User: The target is a UPF0033 domain-containing protein from Pseudomonadota.

Target sequence: MSDNEQDISVIGSSCPVPLIKLSQAVAEMAQGETLTITGDDPIFEVGVRDFCEANGHEILDVKVHAGGRIEIHIKV

Starting antibody Fv, numbered sequentially along each chain: VH: DVQLQESGPSLVKPSQTLSLTCSVTGDSITSRGWSWIRKFPGNRLEYMGYVDFSGETNYNPSLKSRISITRDTSKNQYYLDLNSVTTEDTATYYCANGNLDYWGQGTLVTVSA VL: DIVLTQSPATLSVTPGNSVSLSCRASQSVNKDLHWYQQKSHESPRLLIKAASTLHSGIPSRFSGSGSGTDFTLSINSVETEDFGMYFCQQDDGLTATFGGGTKLEIK

Here is the predicted structure of the unmutated complex.
């Protein structure tokens, strides 16, 4: 059983780095597996939502942390 | 290459409002969140609150009725107002980015009659 | 509020020896636990982010481990420049909290 709980941080990174890293991680995953990606760029949440919509991935949860850091849980 | 610098008075009388400015260089204050932290005598740190990239705020519940964090995007500055201070508010005040990896050098504010 | 309890409060060590500092959270903070160093007259300096990720520019003698409620900062072969205060900090929710600190001092 593969580890479905991948955890990626792109804090401090700006477009396009967060989506590049998300795309690379998703490419290594089977359908139905999950990951968490965390970022703090102003367009991070919108970018991830657009990526998931375009690629058929499901956003399971979005959590805001102190300082405005955003954590997004995704099902591939 | 983000730099933060606190400025404001070093002495405030009880019952007055403590007002501090954080000047940010090397990044736009609309590009991320920004925080205020204070360190009391005795090395105890307290997170006071933040303003996010959109200008919305979140405050430590222990301070919620007294604290205000605002910003001026044209000056690339954000501000701390702490109302109704007492001697218990004597501390070194720090501004920092939201992830707390860039900090100002800190400014000691003494509350004394 | 999530309370972080650091132990010991003070740790005396001879340079060259290794030490471990403990941080325990009152509830799970997942991996949202960070470690800072603060030397006299300086601002806090981030050492370890997300429990175990070494921050850029921090010497490799520093390492972190743990998840959930129990976290450890380890310093292998303490150097004289390492003396000072160490704080853990969590940001699992909307308000961050800090531990009470551990003072690392020369024995």
């Amino acid at each position: 059983m593969s580890d479905n709980e991948q955890d990626i941080s792109v804090i401090g990174s700006s477009c396009p780095v967060p989506l590049i890293k998300l795309s690379q991680a998703v490419a290594e995953m089977a359908q139905g597996e999950t990951l968490t990606i965390t970022g703090d760029d102003p367009i991070f949440e919108v970018g991830v939502r657009d990526f998931c919509e375009a690629n058929g991935h499901e956003i399971l949860d979005v959590k805001v942390h102190a300082g405005g850091r955003i954590e997004i849980h995704i099902k591939v | 290459d983000v730099q933060l610098q606190e400025s404001g008075p070093s002495l405030v009388k009880p019952s007055q409002t403590l007002s501090l400015t954080c000047s940010v260089t090397g990044d736009s204050i609309t590009s991320r969140g920004w925080s205020w932290i204070r360190k009391f005598p005795g090395n105890r740190l307290e997170y006071m609150g933040y303003v996010d990239f959109s200008g919305e705020t979140n405050y430590n519940p222990s301070l919620k009725s007294r604290i205000s964090i605002t910003r001026d995007t044209s000056k690339n500055q954000y501000y701390l107002d702490l109302n109704s201070v007492t001697t218990e508010d004597t501390a070194t005040y720090y501004c920092a980015n939201g992830n707390l990896d860039y900090w100002g050098q800190g400014t000691l504010v003494t509350v004394s009659a | 509020d999530i309370v972080l309890t650091q132990s010991p409060a003070t740790l005396s060590v001879t340079p060259g020896n290794s030490v471990s500092l403990s941080c325990r959270a009152s509830q799970s903070v997942n991996k949202d636990l960070h470690w800072y160093q603060q030397k006299s007259h300086e601002s806090p300096r981030l050492l370890i982010k997300a429990a175990s990720t070494l921050h850029s520019g921090i010497p490799s003698r520093f390492s972190g481990s743990g998840s959930g409620t129990d976290f450890t900062l380890s310093i292998n072969s303490v150097e004289t420049e390492d003396f000072g205060m160490y704080f853990c900090q969590q940001d699992d929710g909307l308000t961050a909290t800090f531990g009470g600190g551990t003072k690392l001092e020369i024995k």

All structures and binding outcomes here are computed predictions, not measurements.

The first step is VH G33F with VL T95V. What happens?

Expert: VH G33 only grazes target G67, and VL T95 grazes target A66. The variant ranks far lower, so the parent sequence stays. No reliable pose emerges to show which substitution is responsible.

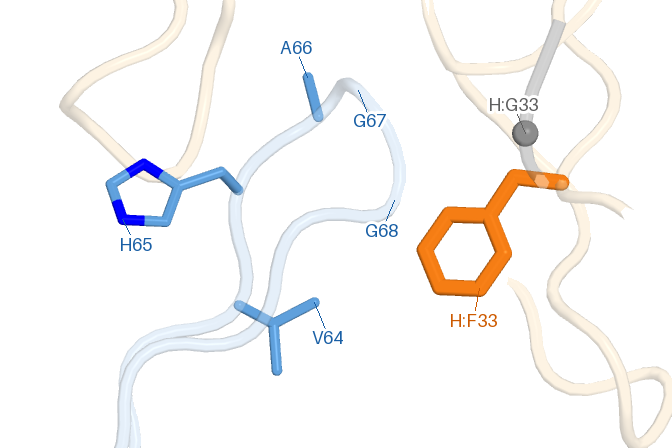
VH G33F beside target V64 to G68, with the old side chain gray, the new one orange and target residues blue. Only one of the repeated predictions is pictured each time, with dashes for its possible hydrogen bonds; the text counts only contacts that most of the models share.

User: What about VH G33F with VL L94D?

Expert: VH G33 lies at the edge of target G67, while VL L94 rests against target V64. Predicted binding is greatly reduced, and the pose is uncertain. Aspartate may replace that hydrophobic contact poorly in this background, but neither substitution is isolated.

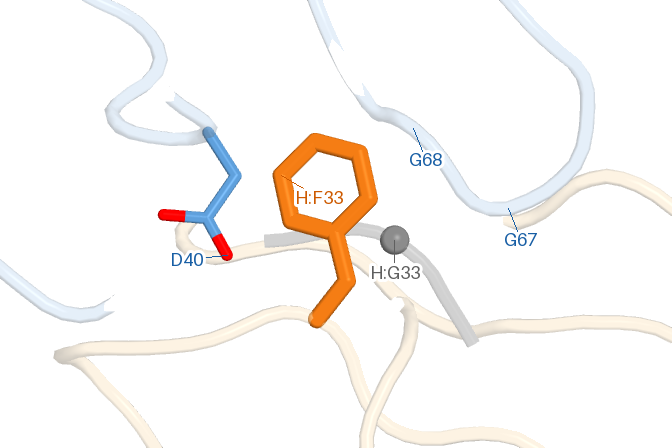
VH G33F near target D40, G67 and G68.

User: And VH G33L with VL D91Q?

Expert: VH G33 makes little contact, but VL D91 forms a salt bridge with target R69 and backbone hydrogen bonds to target H65 and R69. This is a much poorer predicted binder, with no dependable placement. Neutral glutamine cannot keep the salt bridge, which may contribute.

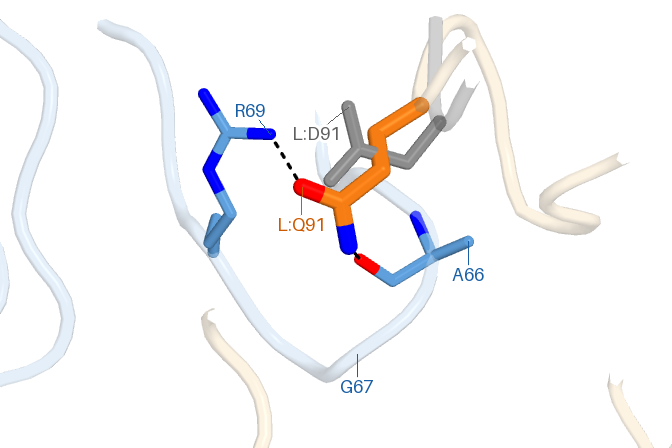
VL D91Q near target A66, G67 and R69.

User: How does VH G33L fare with VL D92Y?

Expert: VH G33 brushes target G67, and VL D92 pairs with the charge of target K63, making backbone hydrogen bonds to it and target H65. The pair is expected to hurt considerably. The pose is unresolved, though losing an acid beside the lysine is a plausible cost.

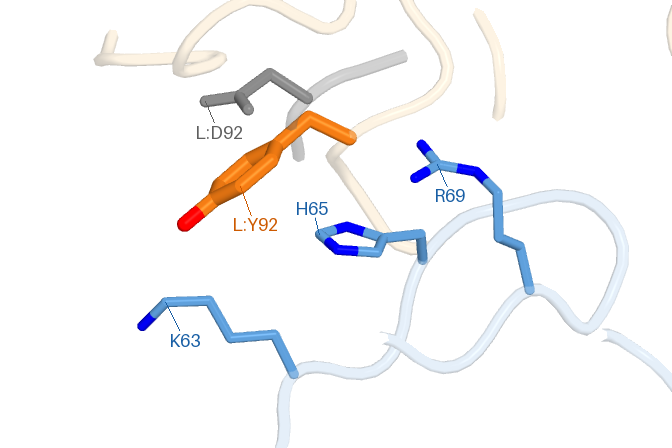
VL D92Y near target K63, H65 and R69.

User: What does VH S35L/Y50D/N99R do?

Expert: VH S35 grazes target G67, VH Y50 lies against target A66 to G68, and VH N99 contacts target I11 and hydrogen-bonds to target D40. The step is predicted to weaken binding sharply, so the starting design remains the parent sequence. No clear pose results. Exchanging an aromatic ring for a charge may suit the target's small alanine and glycines poorly.

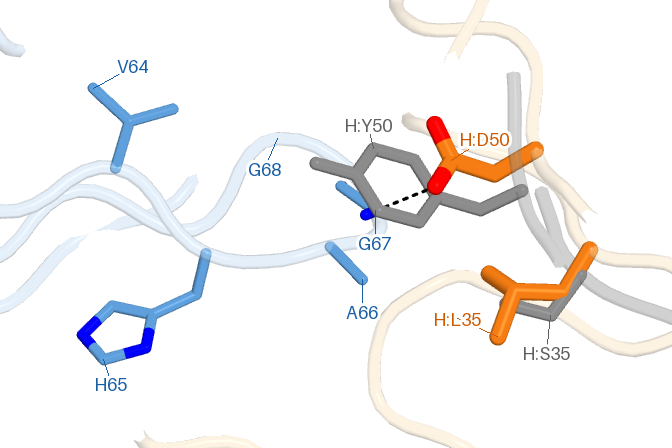
VH S35L/Y50D beside target V64 to G68.

User: And VH N99A/D101Y?

Expert: Both sit in CDR-H3, where VH N99 meets target I11 and D40 and VH D101 has no lasting contact. Predicted binding is improved, and this becomes the parent sequence.

VH A99 nestles against target I11 and R69, while VH Y101 contacts target I11 and hydrogen-bonds to target S9. Elsewhere, VH R32 gains a hydrogen bond to target S14, and VL D32 and D91 settle against target H65, although VH Y47 and VL D92 lose hydrogen bonds to target G67 and H65, respectively. Better covering of the hydrophobic isoleucine may explain the pair's gain.

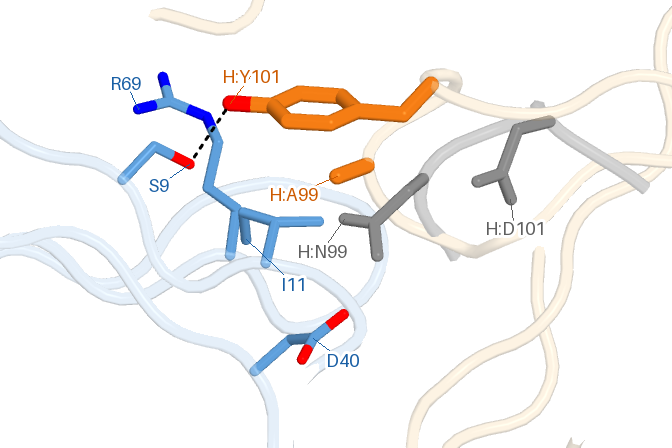
VH N99A/D101Y with target S9, I11, D40 and R69.

User: What about VH R32H with VL D91E?

Expert: VH R32 hydrogen-bonds to target S14 and the target G12 backbone, and forms a salt bridge with target D40. VL D91 engages target H65 and R69. The variant ranks far below the parent sequence and cannot be placed reliably. Histidine lacks arginine's reach and steady charge, and the longer glutamate may misplace its acid.

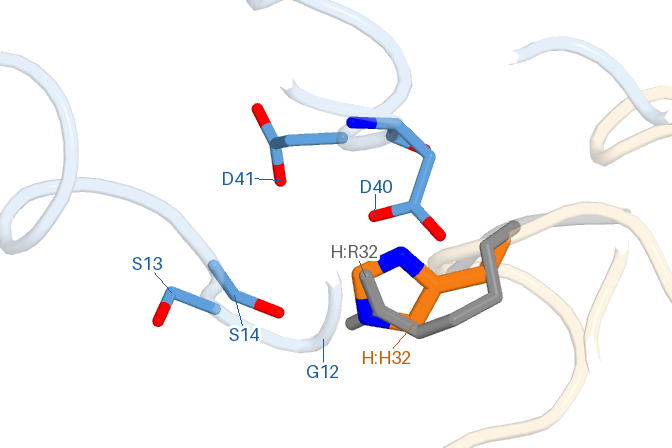
VH R32H near target G12, S13, S14, D40 and D41.

User: How about VH G98S with VL A96Y?

Expert: Both residues lightly touch target A66, and VH G98 also grazes target G67. Predicted binding drops steeply. There is no trustworthy pose, but the larger side chains may crowd this target loop.

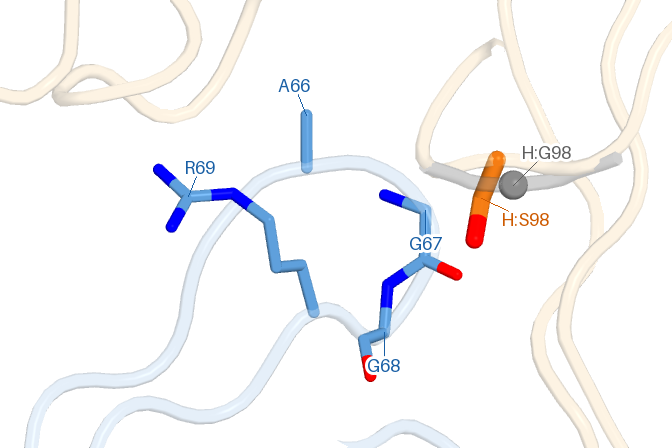
VH G98S laid onto the parent sequence's pose, beside target A66 to R69.

User: And VH S35D with VL H34D/A96Y?

Expert: VH S35, VL H34 and VL A96 skim target G67, R69 and A66, respectively. The result is a far poorer predicted binder with an unsettled pose. Burying new acids could be costly, as could the tyrosine's bulk.

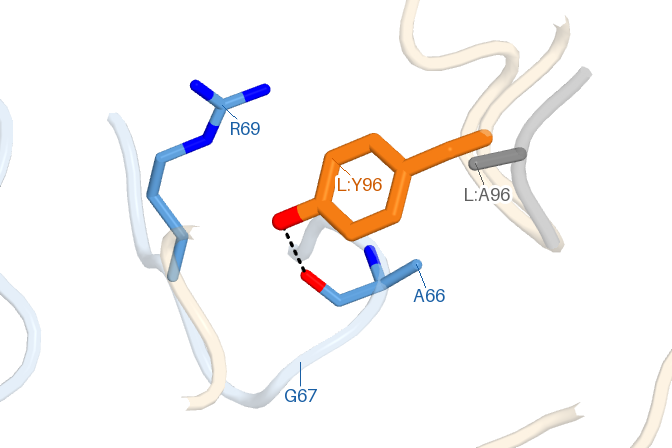
VL A96Y near target A66, G67 and R69.

User: What comes of VH S31V/G33E with VL H34R?

Expert: VH S31 faintly contacts target S14 and D40 to P42, VH G33 grazes target G67, and VL H34 grazes target R69. These substitutions are expected to hurt badly. Without a firm pose, charge repulsion is only a possibility, such as between VL R34 and target R69.

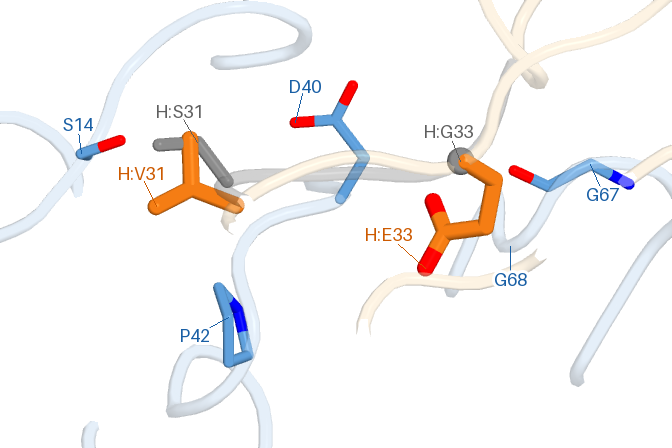
VH S31V/G33E laid onto the parent sequence's pose, near target S14, D40, P42, G67 and G68.

User: What about VH R32Y/Y101F?

Expert: VH R32 engages target G12, S14 and D40, and VH Y101 meets target S9 and I11. This step ranks much lower.

VH Y32 keeps the contacts with target G12 and still leans on target D40, but the salt bridge and the hydrogen bond to target S14 disappear. VH F101 still touches target I11 but has no hydroxyl for target S9, and VL D91 stops packing against target H65. The lost polar interactions probably matter, though their shares cannot be separated.

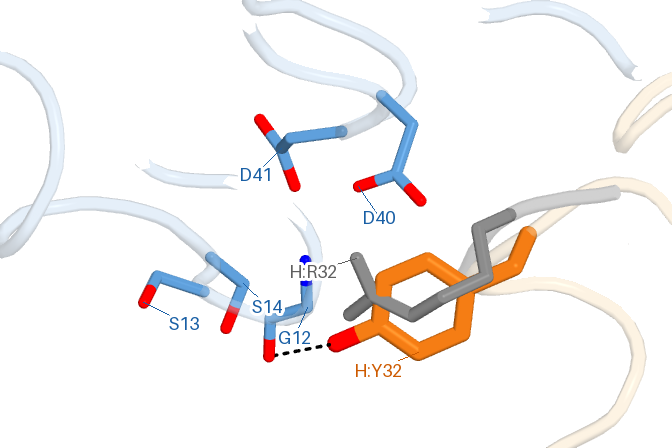
VH R32Y with target G12, S13, S14, D40 and D41.

User: And VH R32P/Y50R/F53L?

Expert: VH R32 spans target G12, S14 and D40, VH Y50 covers target A66 and G67, and VH F53 rests on target P42. Predicted binding is greatly reduced, so the parent sequence still carries only VH N99A/D101Y. The pose is unclear, but removing a salt bridge and both aromatic rings likely strips away too much support.

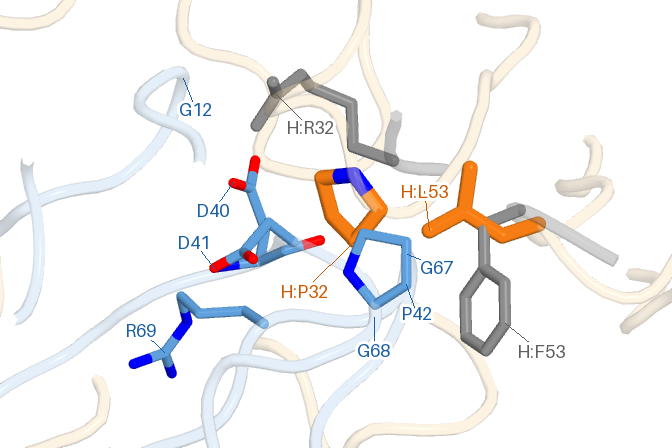
VH R32P/F53L laid onto the parent sequence's pose, near target G12, D40 to P42 and G67 to R69.

User: How does VH G33F fare with VL A96M?

Expert: VH G33 just reaches target G67, and VL A96 just reaches target A66. The pair is predicted to strengthen binding and joins the parent sequence.

VH F33 lies against target G67 and G68, and VL M96 against target A66. VH R32 and Y102 gain hydrogen bonds to the backbone of target S13 and I11, respectively, and VH F53 reaches target D41. In exchange, VH A99 leaves target R69, and hydrogen bonds from VH Y101 to target S9 and VL D91 to target H65 are lost.

The nonpolar side chains probably fill space around the glycine-rich loop. Since earlier variants with VH G33F rank far lower, its effect may depend on its partner or the altered CDR-H3.

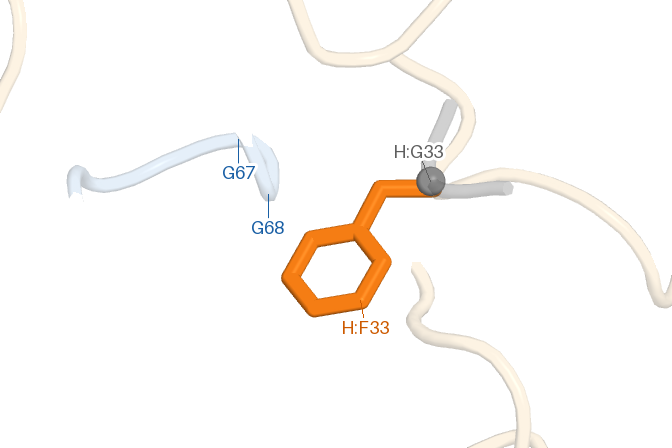
VH G33F beside target G67 and G68.

User: What does VH T30A/R32I/Y50F do?

Expert: VH T30 grazes target P42, VH R32 engages target G12 to S14, D40 and D41, and VH Y50 covers target A66 and G67. The variant ranks far lower and lacks a reliable pose. Isoleucine cannot reproduce arginine's polar network, a likely but unisolated cause.

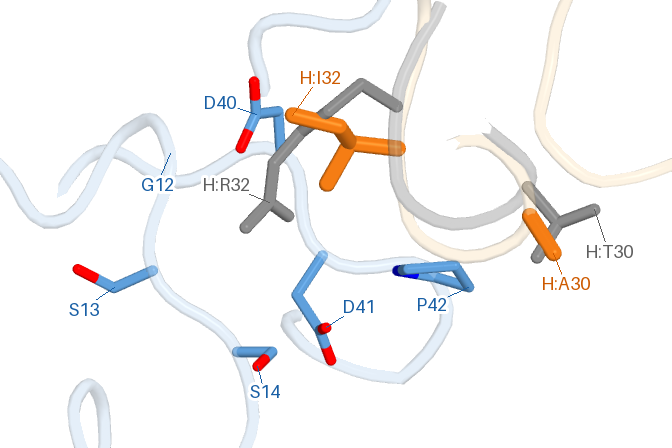
VH T30A/R32I near target G12 to S14 and D40 to P42.

User: And VL N30S/H55D/L94D?

Expert: VL N30 grazes target K63, VL H55 has no stable contact, and VL L94 now only brushes target A66. This is a better predicted binder and becomes the parent sequence. The new residues remain just as peripheral, while VH A99 regains target R69 and VL T53 stops packing against target D7. These contacts do not clearly explain the gain.

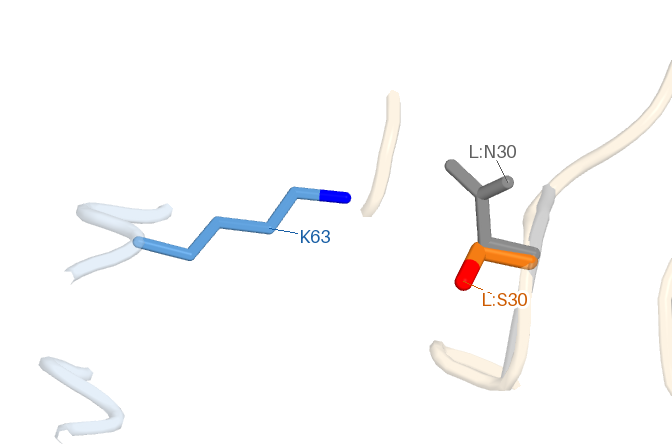
VL N30S near target K63.

User: Which design is best overall?

Expert: The one combining VH G33F/N99A/D101Y with VL N30S/H55D/L94D/A96M, which ranks far above the start. It includes VH G33F and VL L94D, a pair that ranks far lower in the starting background, so context appears to matter.

Final sequence: VH: DVQLQESGPSLVKPSQTLSLTCSVTGDSITSRFWSWIRKFPGNRLEYMGYVDFSGETNYNPSLKSRISITRDTSKNQYYLDLNSVTTEDTATYYCANGALYYWGQGTLVTVSA VL: DIVLTQSPATLSVTPGNSVSLSCRASQSVSKDLHWYQQKSHESPRLLIKAASTLDSGIPSRFSGSGSGTDFTLSINSVETEDFGMYFCQQDDGDTMTFGGGTKLEIK

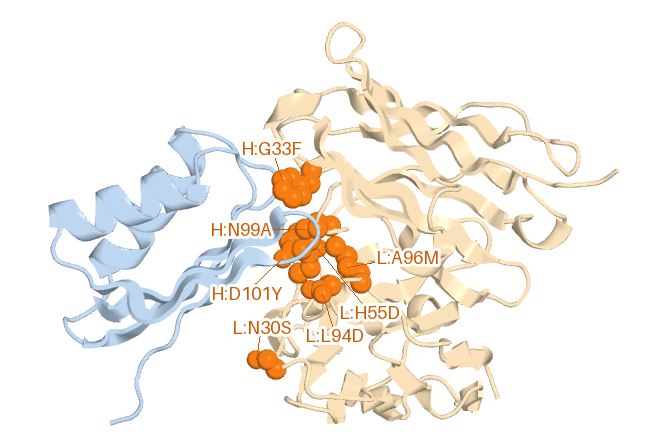
The final complex, with the target pale blue, the binder pale orange and side chains that differ from the start as orange spheres.

User: What does this target want from a binder?

Expert: The predictions favor arginine at VH 32, linking target D40 to the target's G12 to S14 loop. They favor nonpolar cover for target A66 to G68 from VH F33, VH Y50 and VL M96, a small VH A99 and aromatic VH Y101 against target I11 and R69, and a ring at VH 53 on target P42. Acids at VL 32, 91 and 92 complement target K63 and R69.

They disfavor variants that replace VH R32, VH Y50, VL D91 or VL D92, put tyrosine at VL 96, or add charge at VL 34. Each of these comes with other substitutions, so the warnings for individual positions remain inferences.